# A minibinder against acyl-[acyl-carrier-protein]--UDP-N-acetylglucosamine O-acyltransferase

Target acyltransferase sequence: MLPNLGIIAGRGSLPYLIAGNYTKQGGNCYIAAIKDEADIEQIKDFEYKILKIGMVGEAIKYFKEHKVKNIIFIGGVNRPNFKNLAVDKIGGLLLFKIVGQKIRGDDSLLKIVADFFESYGFKVISSNEIYKNQQGNSNIITNTNPISSDKNDIELGIKLLNHLSAFDIAQSVIVESGYILGIEAAEGTDNLITRCADLRKNPHGGVLVKIAKLGQDNRLDMPTIGPNTIKNLAKYNYKGVAIQKNNVIIVEEELTIKLANKHKIFITKC

Starting minibinder, 79 residues: SLEELEEQGKEIIDLMDQPPFPHDFRIVISELADLLEEEADLSADEAEARLARIVRRADRRADREAARHGLRRGRRGRR

A model of the two together, with the target as the first chain:
């Protein structure tokens, strides 16, 4: 029997998709939707409560009332204006701890927050534990497979992204025949796909490589690919995409794989 | 030490969530928010000293408010 899951939800559709997948697995989930960040229209078919970001005690009370044991932080949140922040008592205790830990210089904000929630009896988990996709040990999940030249390009992309991870500046790259066509900075994966299409020598070439980056901002969201990613790759006749195993989520997985197979685009795990 | 300041601050915040202290709680939160916003421009010693002042001010506010309402505060020399 799956434990009750609490989701602290910011921006985007990922909180909804995680809640849906967990429910399909037979689990119960309860959403603490951050006011003015979460998309209520996507989450409203689930059990949820809307909370201001500083109402940490209310979030804990809500989760405990529903016997939540595991919590996850999903979705982007704008940096709050701390001077006008509404907080409850437990939110004040967390703020005091954040200030003290920042003075020490020891811990990231996410770790401080996660440890704080765990001190109230919760287990903070990663989104990968929720997406227990049992693809076996195969790194290829589509009917179309990368060929040797694609694998070489993928390896080059992985090397580059690993070297760049220290600078917190990239999570995607596009490679064609041993040449880097583009490195994602602020524009996002879809815009990278679009702008690199004209840089290719082969209008049916190019591979996308996407991994989770390591940086100071300790992302709350995991990187994803989904149906729109595949539609964009197909629009420009790219060969496929390689994603970091366990650290990049395939949203709407069944549809995403179906679209990739329809357009003979590979998805492989690296 | 910084650990002692954290424990003092937690005790004061716990007290300030009870009547008659709600205004003083908002003052402490505002002072902590200011420090958090400015800490990158401070040395560790300067930031710790600022935190100590926040705690001392909060402690004095709690003492004055308790005296006004005939309340007795807890341990750590607050009696």
């Amino acid at each position: 029997m799956l434990p009750n899951l609490g989701i602290i939800a910011g921006r985007g559709s990922l909180p909804y998709l995680i809640a849906g997948n967990y429910t399909k697995q037979g689990g119960n989930c309860y959403i603490a939707a951050i006011k003015d960040e979460a998309d209520i229209e996507q989450i409203k078919d689930f059990e949820y409560k809307i909370l201001k970001i500083g109402m940490v005690g209310e979030a804990i009370k809500y989760f405990k009332e529903h016997k939540v044991k595991n919590i996850i932080f999903i979705g982007g949140v704008n940096r709050p204006n701390f001077k006008n922040l509404a907080v409850d008592k437990i939110g004040g205790l967390l703020l005091f701890k954040i200030v003290g830990q920042k003075i020490r210089g020891d811990d990231s904000l996410l770790k401080i927050v996660a440890d704080f929630f765990e001190s109230y009896g919760f287990k903070v988990i990663s989104s990968n534990e929720i997406y227990k996709n049992q693809q076996g040990n195969s790194n290829i999940i589509t009917n179309t497979n990368p060929i040797s030249s694609d694998k070489n390009d993928i390896e080059l992309g992985i090397k580059l992204l690993n070297h760049l991870s220290a600078f917190d500046i990239a999570q995607s790259v596009i490679v064609e025949s041993g040449y880097i066509l583009g490195i994602e900075a602020a524009e996002g994966t879809d815009n990278l796909i679009t702008r690199c299409a004209d840089l290719r020598k082969n209008p049916h070439g190019g591979v996308l490589v996407k991994i989770a980056k390591l940086g100071q901002d300790n992302r709350l969201d995991m990187p994803t690919i989904g149906p729109n990613t595949i539609k964009n790759l197909a629009k420009y006749n790219y060969k496929g995409v390689a994603i970091q195993k366990n650290n990049v989520i395939i949203v709407e997985e069944e549809l995403t794989i179906k679209l990739a197979n329809k357009h003979k685009i590979f998805i492989t795990k690296c | 030490s910084l650990e002692e300041l954290e424990e003092q601050g937690k005790e004061i915040i716990d007290l300030m969530d009870q009547p008659p202290f709600p205004h003083d709680f908002r003052i402490v939160i505002s002072e902590l928010a200011d420090l958090l916003e400015e800490e990158a421009d401070l040395s560790a010693d300067e930031a710790e000293a600022r935190l100590a002042r926040i705690v001392r001010r909060a402690d004095r506010r709690a003492d004055r408010e308790a005296a006004r309402h005939g309340l007795r505060r807890g341990r750590r020399g607050r009696r």

The site is a target helix and the loop before it. The helix offers hydrophobic L93, L95, F96, I98, V99 and I103, bordered by positively charged K89, K97, K102 and R104. The loop adds F82, K83 and V87. Every residue cited with a number below 79 belongs to the binder, and the rest to the target.

All structures and outcomes here are computed predictions, with no laboratory measurement behind them. Each round mutates the template, meaning the best design so far, and is judged against it.

## Round 1: D17K+F25K+L36V

In the starting binder, D17 touches target K89, F25 lies against V87 and K89, and L36 meets F82, I98 and V99. Under these mutations, predicted affinity drops sharply, and the template stays.

The mutant cannot be placed reliably on the target. Two lysines near K89 may be repelled, and the shorter valine may leave a gap, but their effects cannot be separated.

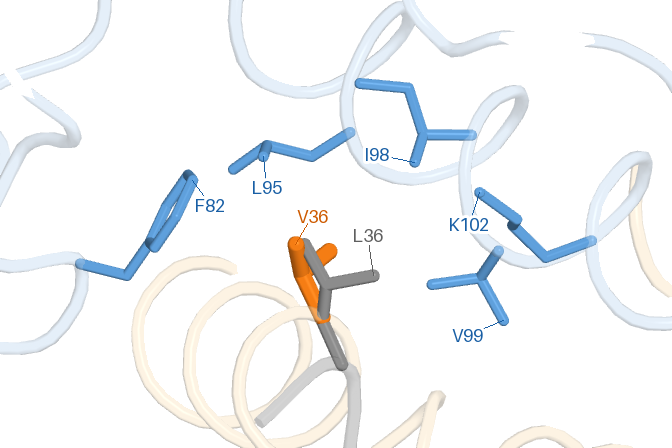
L36V, with the old side chain in gray, the new one in orange, and target F82, L95, I98, V99 and K102 in blue. Each close-up shows one of several predicted models, with close polar atoms joined by dashes; a bond that most other predictions lack is treated as absent in the text.

## Round 2: E39I

E39, on the binder's second helix, only grazes target K102. The mutation appears to help predicted binding and enters the template.

I39 rests against K102 and I103. Although glutamate complements lysine in charge, this spot seems better served by nonpolar contact with I103 and the lysine's hydrocarbon stem.

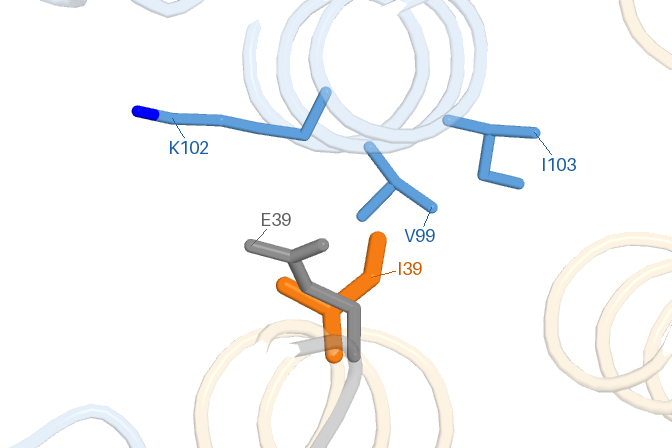
E39I beside target V99, K102 and I103.

## Round 3: E3D

E3, on the first helix, makes marginal contact with target R104. Upon E3D, the complex is predicted to form more readily, and the mutation is kept.

D3 forms a salt bridge with R104, perhaps because the shorter side chain positions its carboxylate better. Elsewhere, binder E6 trades contact with F96 for a salt bridge to K97, and I13 reaches G92.

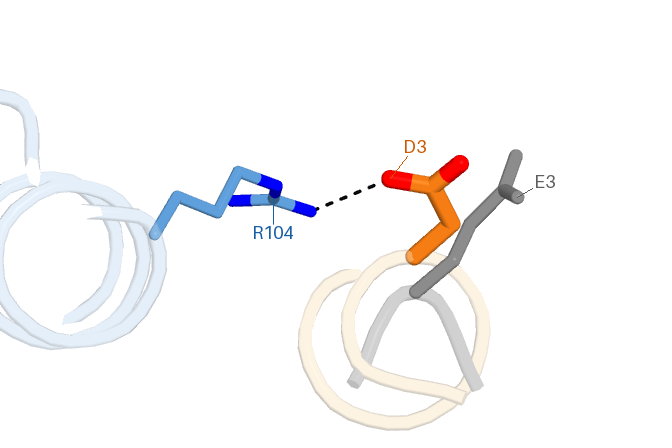
E3D beside target R104.

## Round 4: L2N+D3E+L32F

L2 touches target I103 and R104, D3 pairs with R104, and L32, on the second helix, covers L95 and F96. When these mutations are introduced, modelled binding declines steeply, so they are dropped.

No dependable bound structure emerges. D3E reverses the previous gain, asparagine may be too polar for I103, and phenylalanine may crowd the target helix. Any of them could contribute.

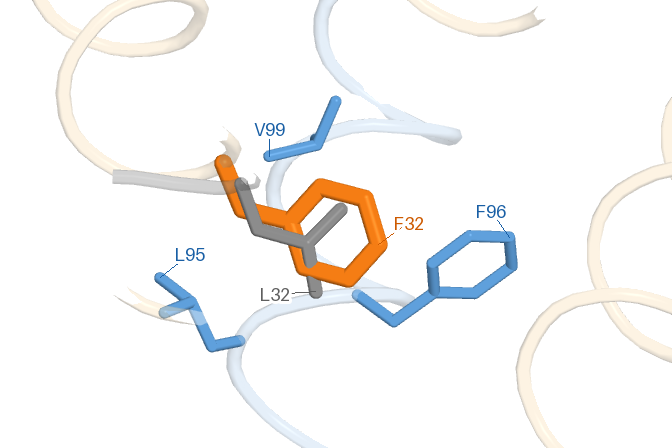
L32F with target L95, F96 and V99.

## Round 5: F25Q+L51I+V55L

F25 contacts target V87, D88 and K89. On the third helix, L51 meets F96, V99 and I103, and V55 touches F96. The model says the combination greatly weakens the interface, and the template stands.

The mutant's placement is too uncertain to read contacts from. Losing the F25 ring is a plausible cause shared with round 1, but altered branching at 51 and 55 could also spoil the fit around F96.

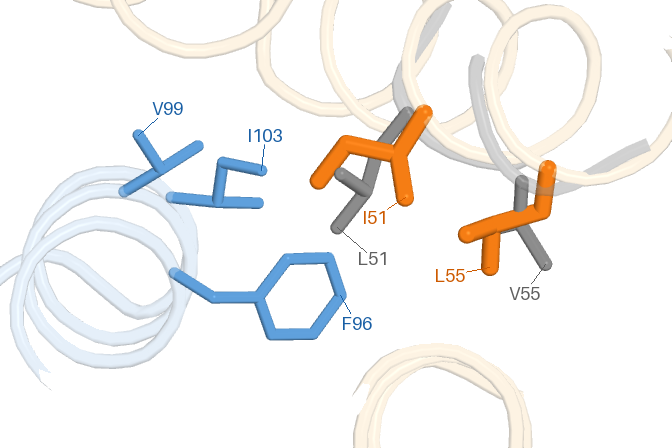
L51I+V55L with target F96, V99 and I103.

## Round 6: D17A+P22D+V28F

Loop residue D17 touches target K89, while P22 and V28, on the second helix, have no lasting target contact. Under this set, computed affinity rises, and all three mutations carry forward.

F28 now reaches F96, A17 still touches K89, and D22 finds no steady partner. Binder E6 returns to F96 and releases K97, while F25 loses K89. The new aromatic contact is an attractive explanation, though no variant isolates it.

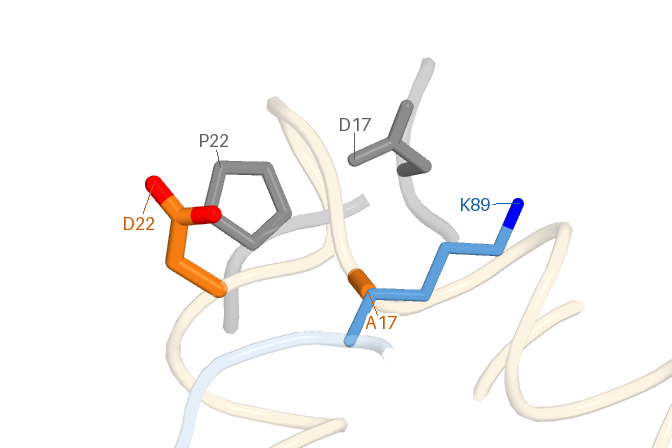
D17A+P22D with target K89.

## Round 7: R56D

R56, on the third helix, has no stable contact with the target. The mutation looks neutral for predicted binding and is not kept.

D56 is equally unengaged, which probably explains why reversing the charge matters so little.

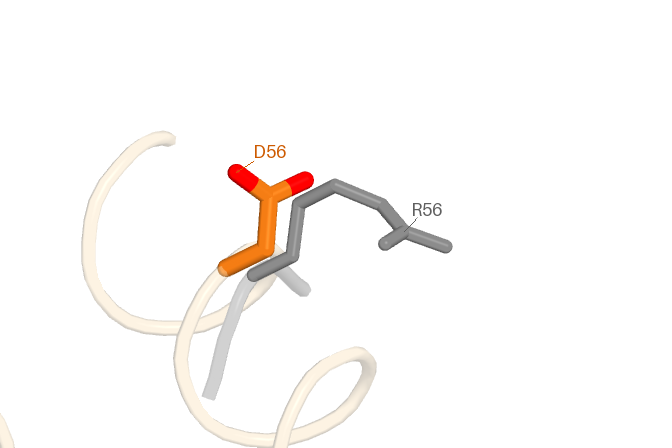
R56D, with no target residue near enough to draw.

## Round 8: L51Y

L51 sits against target F96, V99 and I103. Upon L51Y, the complex is expected to form about as readily, and the template keeps leucine.

Y51 retains those partners, adds G100 and hydrogen-bonds to the backbone of F96. The extra contacts bring no evident gain, possibly because burying a hydroxyl has its own cost.

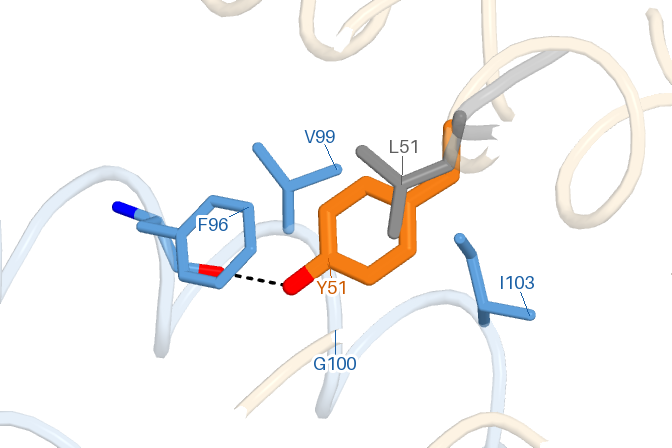
L51Y among target F96, V99, G100 and I103.

## Round 9: S30A+E48I+R56D

S30, on the second helix, and R56 lack steady target partners, while E48, on the third, brushes I103. When the three mutations are introduced, predicted binding holds steady, and none is retained.

I48 settles against I103, and A30 and D56 stay unengaged. Target I103 already has several hydrophobic partners, so another may add little.

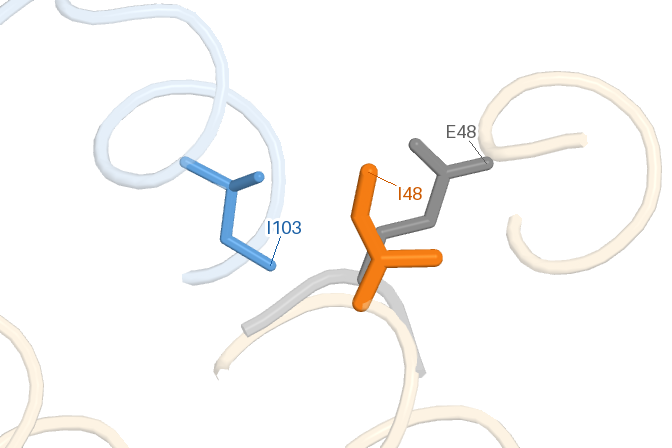
E48I beside target I103.

## Round 10: A40P

A40, late in the second helix, makes no persistent target contact. The model says proline leaves the interface about as strong, and alanine stays.

P40 gains no partner, although binder L36 picks up K102. Proline usually disrupts helices, but may be tolerated this close to the end of one.

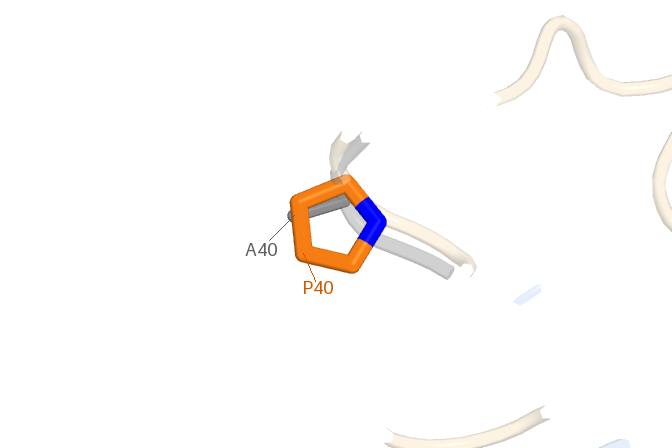
A40P, with no target residue close enough to show.

## Round 11: E7R+R56D+E65Q

E7, on the first helix, and R56 and E65, on the third, have no steady hold on the target. Under these mutations, predicted affinity hardly moves, and the template is unchanged.

The replacements also remain out of contact, suggesting that charge at these positions has little bearing on recognition.

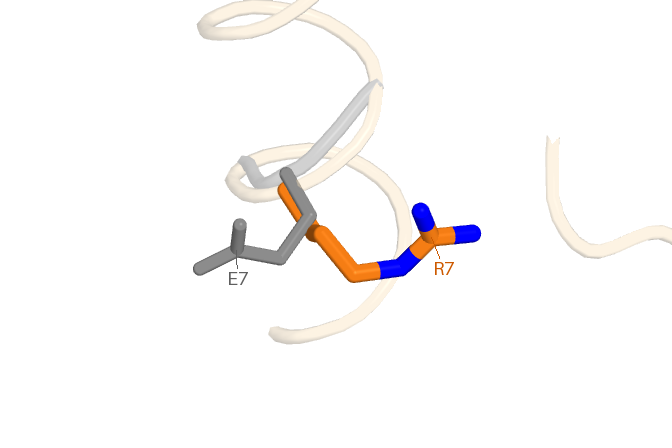
E7R, with no target residue within drawing range.

## Round 12: L2I

L2 leans on target I103 and R104. The swap seems neutral for modelled binding, so leucine remains.

I2 keeps both partners, and binder E6 regains its salt bridge to K97. Either hydrophobic isomer apparently serves here.

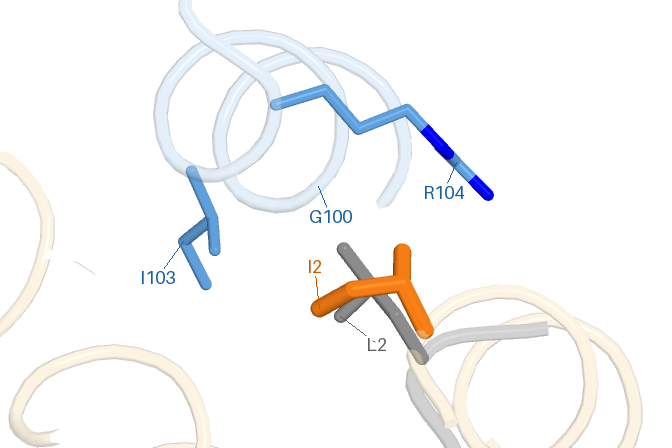
L2I with target G100, I103 and R104.

## Round 13: E48H

E48 only skims target I103. Upon E48H, the complex is predicted to form about as readily as before, and the mutation is set aside.

H48 makes the same glancing contact, consistent with a permissive position at the rim of the interface.

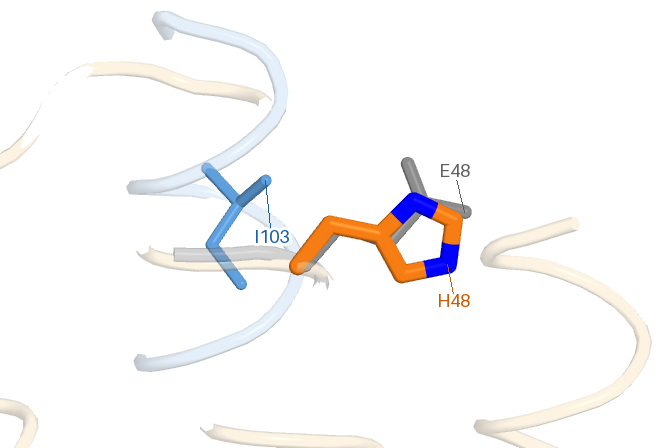
E48H beside target I103.

## Round 14: L2W

L2, at the start of the first helix, contacts target I103 and R104. When tryptophan is introduced, computed binding stays about level, and the template is retained.

W2 keeps both contacts and adds G100, while binder I39 gains V99. However, D3 and E6 lose their salt bridges to R104, and E6 leaves F96. The added packing may offset these losses.

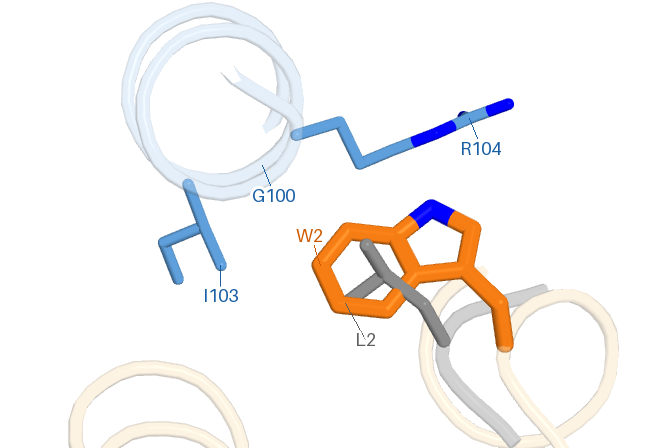
L2W with target G100, I103 and R104.

## The resulting design

The best design comes from round 6. It carries E3D+D17A+P22D+V28F+E39I and is predicted to bind far better than the start, with a confidently modelled interface.

Final sequence: SLDELEEQGKEIIDLMAQPPFDHDFRIFISELADLLEEIADLSADEAEARLARIVRRADRRADREAARHGLRRGRRGRR

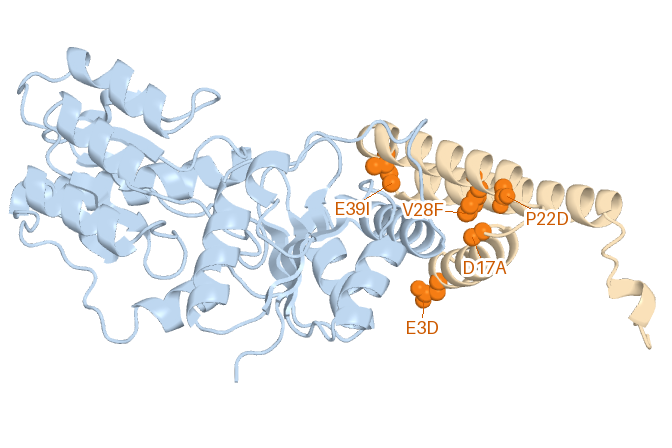
The final complex, with the target pale blue, the binder pale orange and side chains that differ from the start as orange spheres.

## What this target wants

The predictions favor a broad hydrophobic face edged with acids. Binder I13, F28, L32, L51 and V55 surround target F96, while L2, I39, A47 and L51 cover I103. Along the second helix, F25 and I29 meet V87, A33 and L36 meet F82, and L35 and L36 meet V99. Around the edge, D3 and E6 pair with target R104, D14 with K89, D34 with K83, and E37 with target R79.

The clearest predicted preferences are isoleucine at 39 and aspartate at 3, each tested alone against glutamate. An aromatic ring at 28 is favored in the company of A17 and D22. Position 2 accepts several hydrophobic shapes and 51 accepts tyrosine, while the changes tried at 7, 30, 40, 48, 56 and 65 bring no evident gain.

The predictions caution against combinations that replace F25 with a polar residue, put lysines near target K89, make position 2 polar, or reshape the packing side chains as L32F, L36V and L51I+V55L do. These warnings come from grouped mutations, so no single change can be assigned the blame.